Engineer: The binder covers a surface of helices and loops on a tail assembly chaperone from Candidatus Kentron sp. SD, where aromatic side chains lie among acidic and basic ones.

The target is: MTPEEIRSEEKEFQGDCEFYPPFLVEEFRKGREERRTREKTGKRIPYNPTKITDFLPLITNIWVISNKDYQVQYWGKQGQWGDNYMETMEEFLGDVEAVLDTSDYAVEMTLKQSEMLQKLYYMVEDFEDDPNTPDDPGYGVNDAELIKAPKWEKIRQYAKLVYEELSGDDLDAWEKSRALAKS

The starting minibinder is: MDKYTYLFINDDGDEDYAEVEQDDDFYYVYYRDEIYELHKFIPRIKSPDKPSAKTRQLVFDAIFEFLRR

This is the structural model for those sequences.
């Protein structure tokens, strides 16, 4: 790939850089660099993550769980086929179960990462089992009430810590930087 | 709009592929006779059956490679 082609691809990537936090953006950039290396050598590289920090769908969902503005803007807004609390939880809970049972998805994680994922998992289960939690009929129907619950705010705050541990991002710094760029 | 073919080595060690295309709002990934849909600013993969963690990773990878083509 020529230098001009590389610059063109980086310009097209800029829109995604404005939406996603830096870790997720950088993981996409690494994939582009690996593709360019693969094209030079003709080598096929299996993309099967071996570390929890490479499991982008899970890390993206933890970011979604941490992000109140995303939830307010996107959850329950596009009907049953849009994004919502139910599908986010189904994927998150299933993914954490899969990585904790190494027979399903063998990925490496530190003790701290494992403990933080387990805690977030149990906080969500406790929230769903609490009789005071608003009902979830599914498909985004009651998401506005779910995200107002005080226990959900605690889940958002802990999900932020889990995301920052897995990604190394500082979400407060990122949001401050985004607010300044918009103004 | 032309389909993009994402070539990879699957878990069995075999050469495999997925196809990617898009319309105004969605990316579409075709793999093993299934269709996976992703809205361009909503990181939620849609399919008739709930996809596995590995399948969701494949769909993300295929779309990201498509976006940088």
């Amino acid at each position: 790939m020529t230098p001009e082609e590389i610059r063109s691809e980086e310009k097209e990537f800029q829109g995604d850089c404005e939406f996603y936090p830096p870790f997720l953006v950088e993981e996409f950039r690494k994939g582009r660099e690996e593709r360019r290396t693969r094209e030079k050598t003709g080598k096929r590289i299996p993309y099967n993550p071996t570390k929890i920090t490479d499991f982008l769908p899970l890390i993206t969902n933890i970011w979604v769980i941490s992000n109140k503005d995303y939830q307010v803007q996107y959850w329950g807004k596009q009907g049953q086929w849009g994004d919502n609390y139910m599908e986010t939880m189904e994927e998150f809970l299933g993914d954490v179960e899969a990585v904790l049972d190494t027979s399903d998805y063998a990925v490496e994680m530190t003790l701290k990462q494992s403990e933080m994922l387990q805690k977030l998992y149990y906080m969500v289960e406790d929230f769903e089992d609490d009789p005071n939690t608003p009902d979830d009929p599914g498909y985004g129907v009651n998401d506005a009430e779910l995200i107002k619950a005080p226990k959900w705010e605690k889940i958002r705050q802990y999900a932020k810590l889990v995301y920052e541990e897995l990604s190394g991002d500082d979400l407060d710094a990122w949001e401050k930087s985004r607010a300044l760029a918009k103004s | 709009m032309d389909k993009y073919t994402y070539l990879f080595i699957n878990d069995d060690g075999d050469e495999d592929y997925a196809e990617v295309e898009q319309d105004d709002d969605f990316y579409y990934v075709y793999y093993r006779d299934e269709i996976y849909e992703l809205h361009k600013f909503i990181p939620r993969i849609k399919s008739p059956d709930k996809p596995s963690a590995k399948t969701r990773q494949l769909v993300f990878d295929a779309i990201f490679e498509f976006l940088r083509r």

Analyst: Every structure here is computed, and each mutation's effect is inferred from the predicted interface, with nothing measured.

Engineer: The starting binder is our running best. What about phenylalanine in place of its strand residue Tyr4 and, in a loop, proline in place of Phe41 and arginine in place of Lys46?

Analyst: This design is expected to hurt. Phe41 lies against target Phe19, Lys46 pairs with target Glu87, and Tyr4 has no lasting contact. The variant cannot be placed reliably, so the cause is unclear.

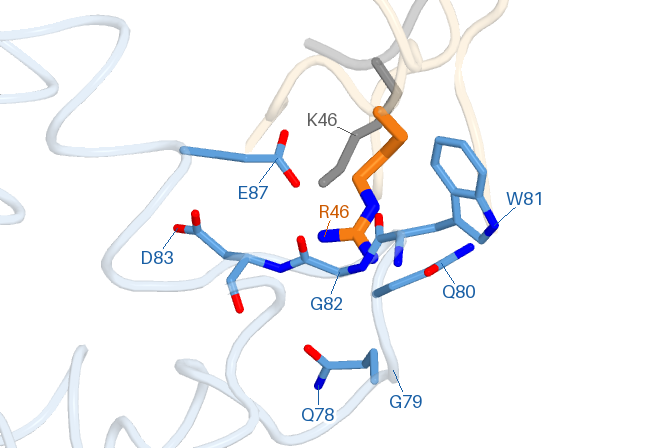
Arginine (orange) in place of Lys46 (gray), overlaid on the earlier pose, with target Trp81, Gly82 and Glu87 (blue). Only one of the repeated predictions is pictured each time, with dashes for its possible hydrogen bonds; only those that persist from model to model count as bonds in the text.

Engineer: And histidine in place of Arg44, with glutamate in place of Lys50?

Analyst: These loop mutations are predicted to be damaging. Binder Arg44 forms salt bridges with target Asp83 and Glu91 and hydrogen bonds with target Asn61 and Thr88, while Lys50 only grazes target Glu90. No dependable pose emerges, perhaps because histidine cannot sustain that network.

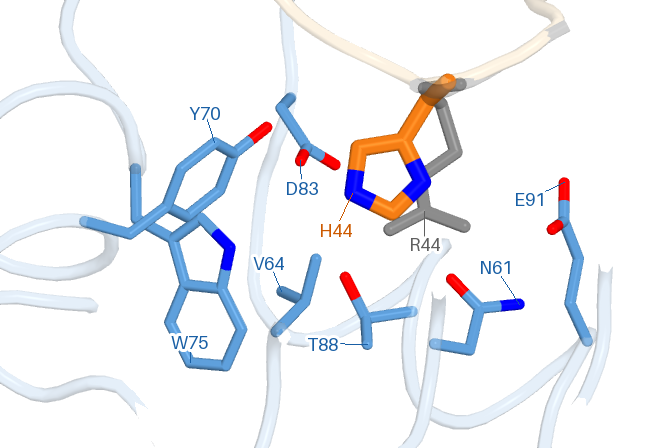
Histidine in place of Arg44, overlaid near target Asn61, Asp83 and Glu91.

Engineer: What about methionine in place of Gln57, glutamate in place of Phe64 and tyrosine in place of Arg69?

Analyst: They are expected to hurt, leaving the placement uncertain. On the binder's helix, Gln57 hydrogen-bonds to the backbone of target Leu56, and Phe64 meets target Phe28 and Leu56. Terminal Arg69 makes little contact. Losing the amide or putting charge against nonpolar residues could be responsible.

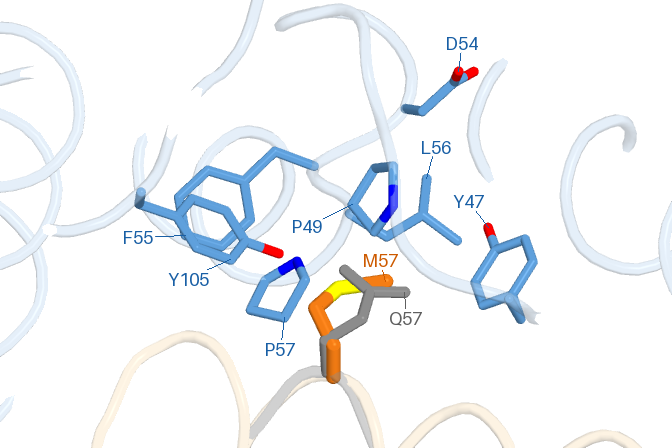
Methionine in place of Gln57, overlaid near target Tyr47, Leu56 and Pro57.

Engineer: And arginine in place of Lys46, with alanine in place of Arg68?

Analyst: The pair is predicted to be advantageous and becomes the running best. Arg46 keeps lysine's contacts with target Trp81, Gly82 and Glu87. At the helix end, Ala68 still touches target Arg32, and its backbone hydrogen-bonds to target Arg35. Removing a positive charge there may ease repulsion, though neither mutation is isolated.

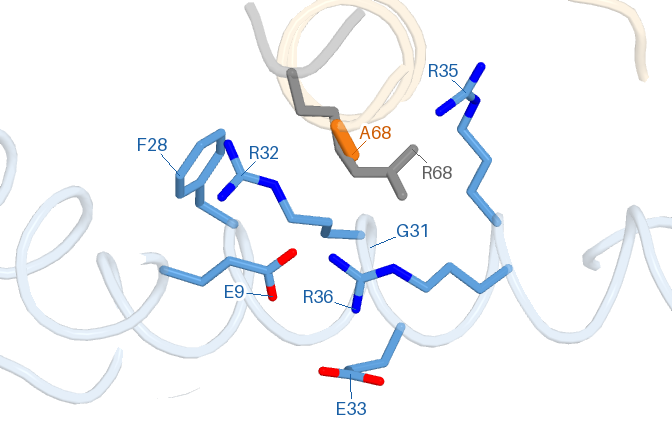
Alanine in place of Arg68, beside target Arg32 and Arg35.

Engineer: How about aspartate in place of Glu37 and glycine in place of Pro43?

Analyst: Those are expected to hurt badly. Strand residue Glu37 only brushes target Trp81, but Pro43 rests on target Thr60 and Tyr70. No clear pose results; glycine may lose that packing and loosen the loop.

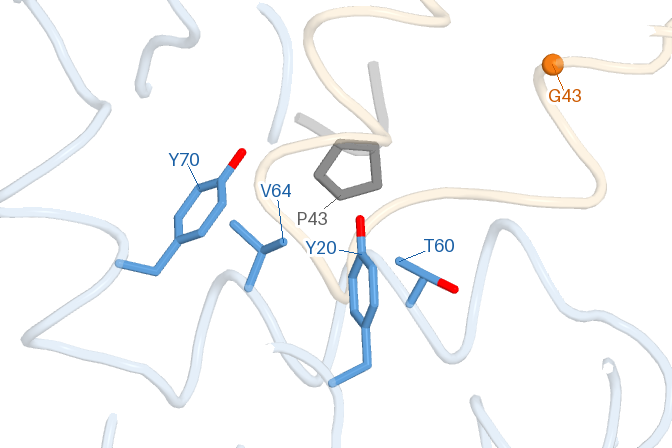
Glycine in place of Pro43, overlaid near target Thr60 and Tyr70.

Engineer: Valine in place of both Ile42 and Arg44?

Analyst: That is predicted to be severely damaging, with no trustworthy pose. Ile42 sits against target Tyr74, Trp81, Gly82 and Asp83. Valine offers less bulk there and cannot reproduce binder Arg44's polar bonds.

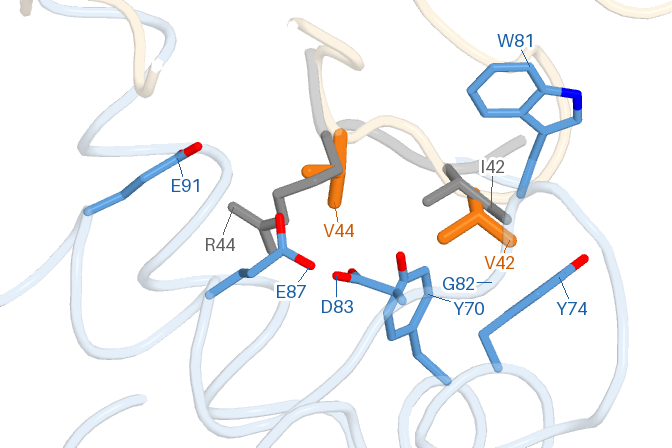
Valine in place of Ile42 and Arg44, overlaid near target Tyr74, Asp83 and Glu91.

Engineer: On the helix, tyrosine in place of Arg56 and methionine in place of Leu67?

Analyst: The design is expected to hurt greatly. Arg56 pairs with target Glu91 and Asp95, and Leu67 touches target Phe28. The new contacts are unresolved, but neutral tyrosine cannot supply those salt bridges.

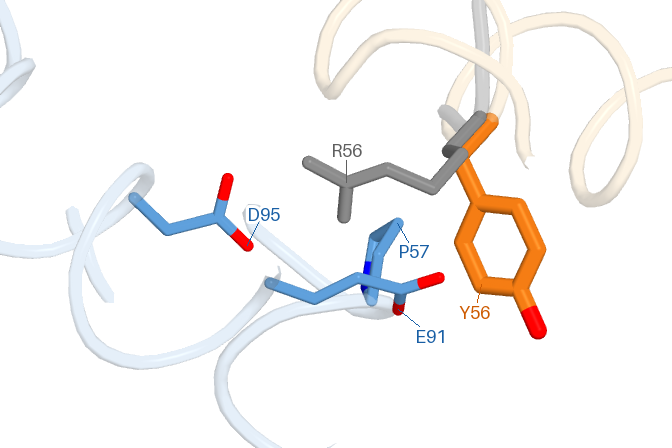
Tyrosine in place of Arg56, overlaid near target Pro57, Glu91 and Asp95.

Engineer: What of tryptophan in place of Ile9 and aspartate in place of Ala68?

Analyst: Together they are predicted to be damaging. Asp68 gains a salt bridge with target Arg32, but on the first strand Trp9 loses isoleucine's contact with target Arg44. Hydrogen bonds to target Tyr20, Tyr47 and Asn48 also disappear elsewhere, possibly outweighing the gain.

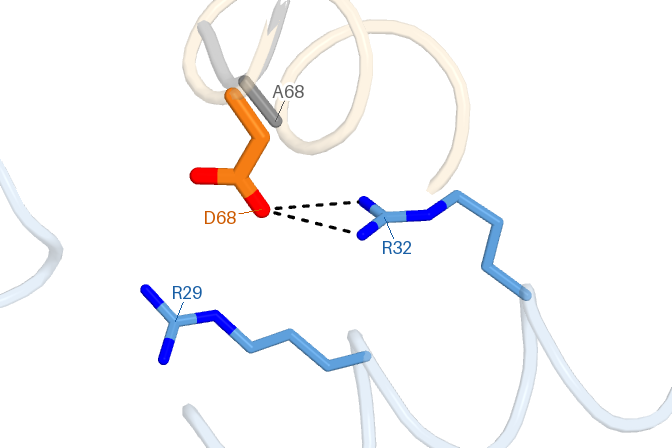
Aspartate in place of Ala68, with the old binder overlaid, near target Arg29 and Arg32.

Engineer: And arginine in place of Phe41, with tyrosine in place of Phe60?

Analyst: These are expected to help, and both join the running best. Arg41 still lies against target Phe19. On the helix, Tyr60 touches target Pro57, where phenylalanine also reaches target Leu56. The contacts do not explain the gain.

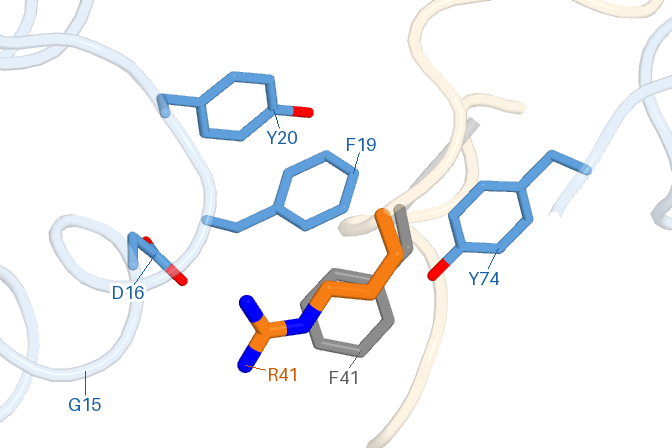
Arginine in place of Phe41, near target Asp16 and Phe19.

Engineer: Tryptophan in place of Arg46?

Analyst: On its own, it is predicted to be highly damaging. Arg46 bonds to the backbone of target Gly82 and pairs with target Glu87. A bulky, neutral ring yields no reliable pose, suggesting that this site favors a flexible, positive side chain.

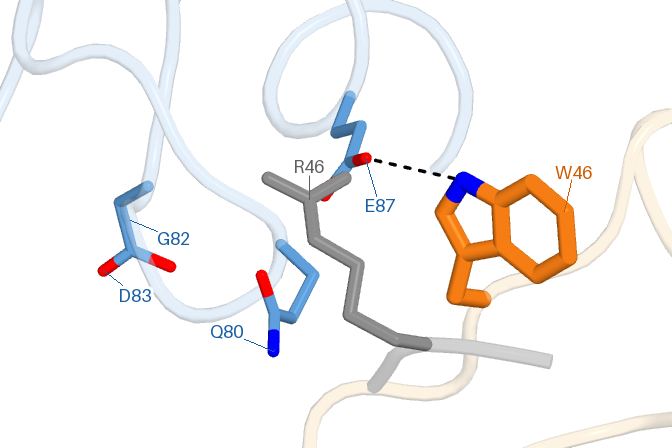
Tryptophan in place of Arg46, near target Gly82 and Glu87.

Engineer: How about methionine in place of Ile9, proline in place of Arg41 and arginine in place of Lys50?

Analyst: That combination is expected to hurt badly, and its placement is unclear. In the running best, Ile9 skims the target, Arg41 meets target Phe19, and Lys50 pairs with target Glu90. Both designs containing Pro41 lose ground, so proline may distort the loop, but neither isolates it.

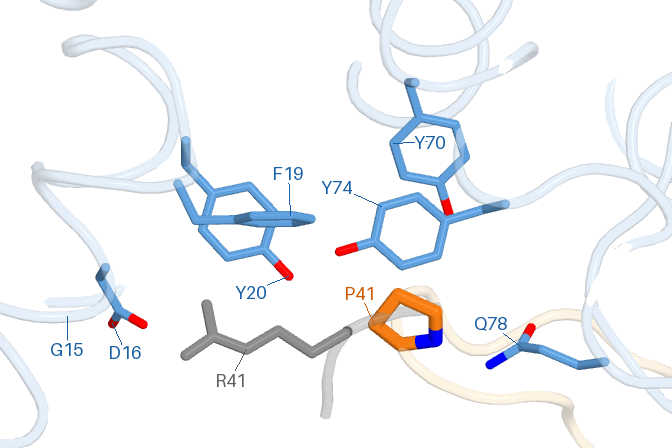
Proline in place of Arg41, near target Phe19 and Tyr20.

Engineer: On the first strand, tryptophan in place of Leu7 and arginine in place of Phe8?

Analyst: They are predicted to be very damaging, with no settled pose. Leu7 grazes target Arg44, and Phe8 lies on target Tyr47. Extra bulk or positive charge near that arginine might interfere.

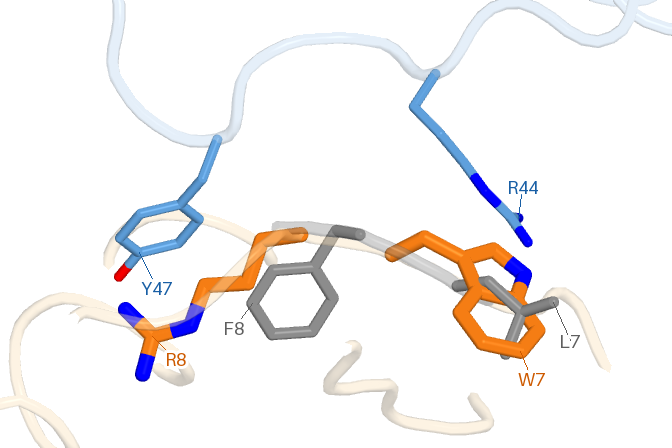
Tryptophan in place of Leu7 and arginine in place of Phe8, overlaid near target Arg44 and Tyr47.

Engineer: What about phenylalanine in place of Pro43, aspartate in place of Glu65 and arginine in place of Ala68?

Analyst: This is expected to hurt greatly. It replaces the proline against target Thr60 and Tyr70, shortens the helix acid paired with target Arg38, and restores positive charge beside target Arg35. Any could contribute, and the new arrangement is uncertain.

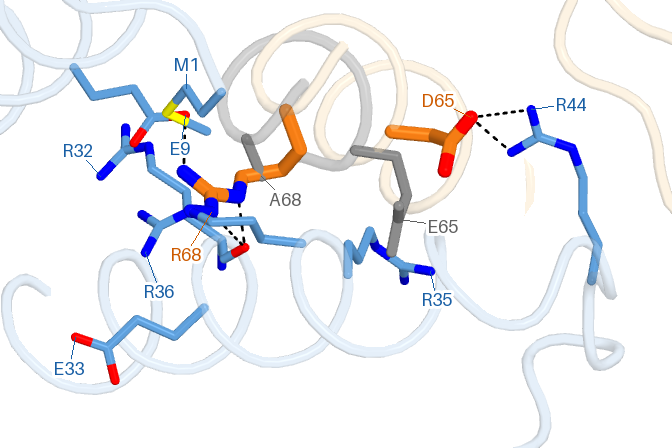
Arginine in place of Ala68 and aspartate in place of Glu65, near target Arg32 and Arg35.

Engineer: Glutamine in place of Arg44 and tyrosine in place of Arg46?

Analyst: The pair is predicted to be severely damaging. It removes the charges that meet target Asp83, Glu87 and Glu91, probably explaining why no convincing pose remains.

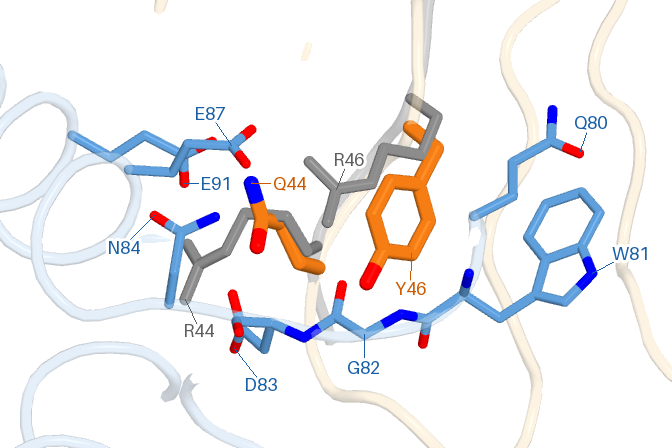
Glutamine in place of Arg44 and tyrosine in place of Arg46, overlaid near target Asp83, Glu87 and Glu91.

Engineer: And histidine in place of Arg44 alone?

Analyst: It is expected to hurt badly, with no dependable placement. This isolates binder Arg44. Its reach and charge likely both matter at target Asp83 and Glu91, since histidine, valine and glutamine are all shorter and largely uncharged.

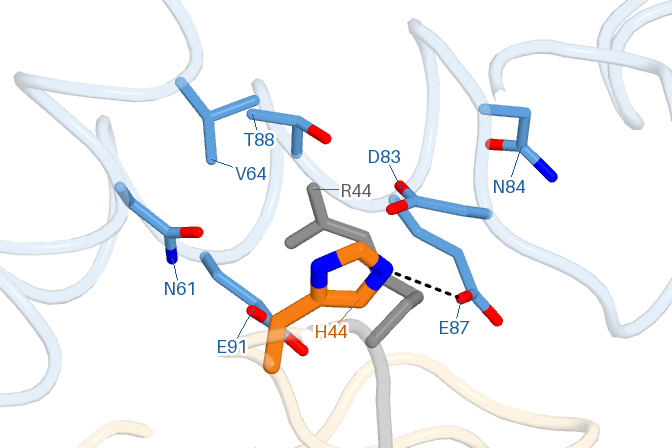
Histidine in place of Arg44, near target Asp83, Thr88 and Glu91.

Engineer: What of arginine in place of Lys40, with leucine in place of both Arg41 and Ala68?

Analyst: The design is predicted to be highly damaging. Loop residue 40 loses its backbone hydrogen bond to target Tyr20, while the leucines preserve contact with target Phe19, Arg32 and Arg35. Such modest changes do not readily explain so large a setback.

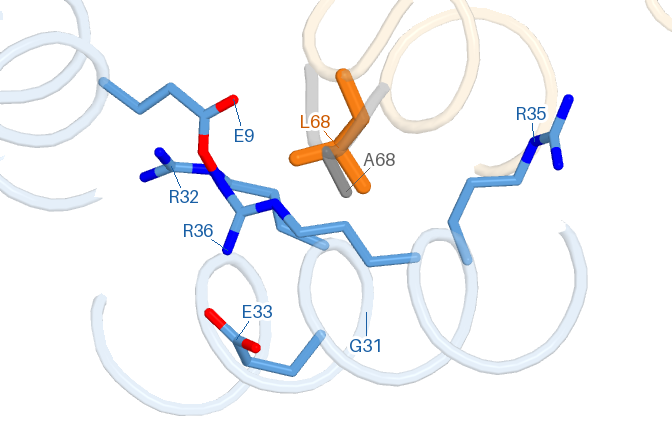
Leucine in place of Ala68, beside target Arg32 and Arg35.

Engineer: Glutamate in place of Asp61, on the helix?

Analyst: That is expected to help, and it enters the running best. Aspartate hardly reaches target Tyr47, whereas the longer glutamate rests against it. New salt bridges from binder Glu15 to target Arg44 and binder Arg69 to target Glu9 may also contribute.

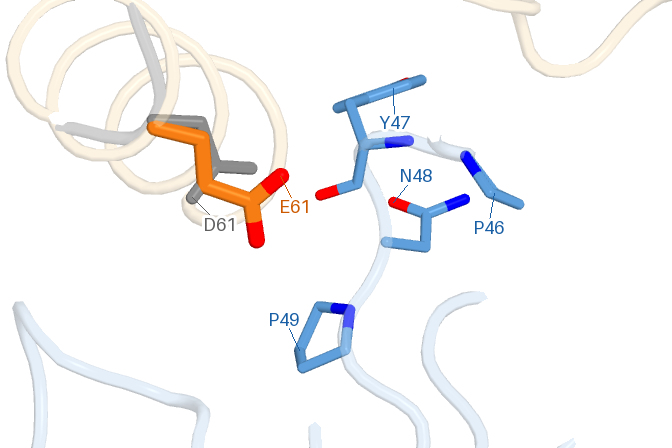
Glutamate in place of Asp61, beside target Tyr47.

Engineer: And tyrosine in place of Leu7, methionine in place of Phe8 and leucine in place of Phe64?

Analyst: These are predicted to be advantageous and are kept. Tyr7 makes fuller contact with target Arg44, and Met8 stays against target Tyr47. Position 64 trades target Phe28 and Leu56 for target Glu27, and binder Arg69 loses its salt bridge. A ring against arginine may be favorable, but no single mutation can be credited.

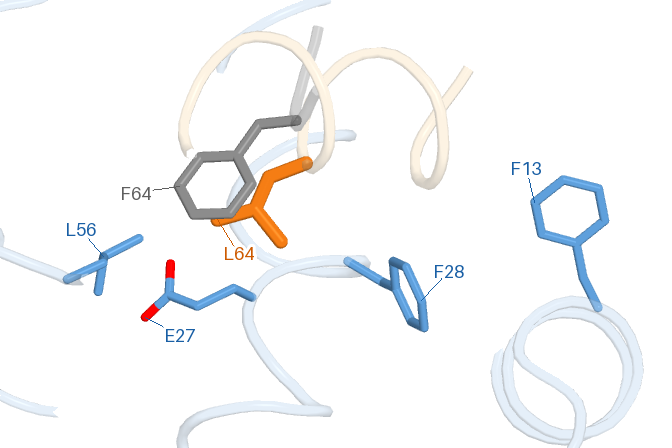
Leucine in place of Phe64, near target Glu27, Phe28 and Leu56.

Engineer: Which design is best overall?

Analyst: That one, predicted to be far better than the start, with a confidently modelled interface. It carries Tyr7, Met8, Arg41, Arg46, Tyr60, Glu61, Leu64 and Ala68.

Its sequence is: MDKYTYYMINDDGDEDYAEVEQDDDFYYVYYRDEIYELHKRIPRIRSPDKPSAKTRQLVYEAILEFLAR

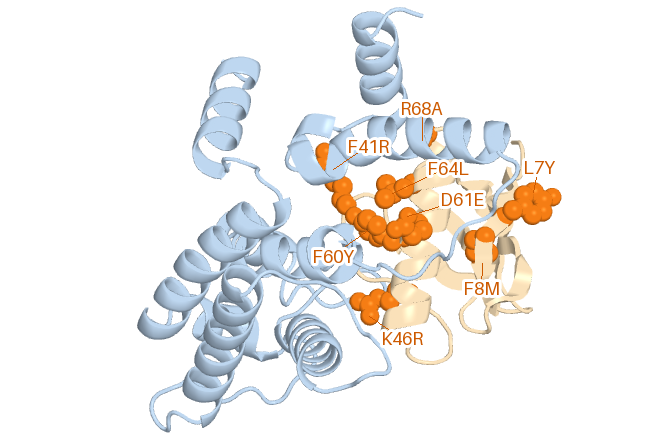
The final complex, with the target pale blue, the binder pale orange and changed side chains as orange spheres.

Engineer: What does this target want from a binder?

Analyst: The predictions favor positive side chains facing target Asp83, Glu87, Glu91 and Asp95: most clearly binder Arg44 and arginine or lysine at 46, and probably Arg56. They also favor glutamate over aspartate at binder position 61, against target Tyr47.

Combined mutations give weaker support to binder Ile42 and Pro43 for loop packing, Tyr7, Met8 and Ile9 along the target loop around Tyr47, Gln57 for backbone hydrogen bonding, Glu65 opposite target Arg38, a nonpolar residue at 64 and a small one at 68. They argue against shorter, neutral side chains at binder position 44, aromatic rings at 46 and, less certainly, proline at 41.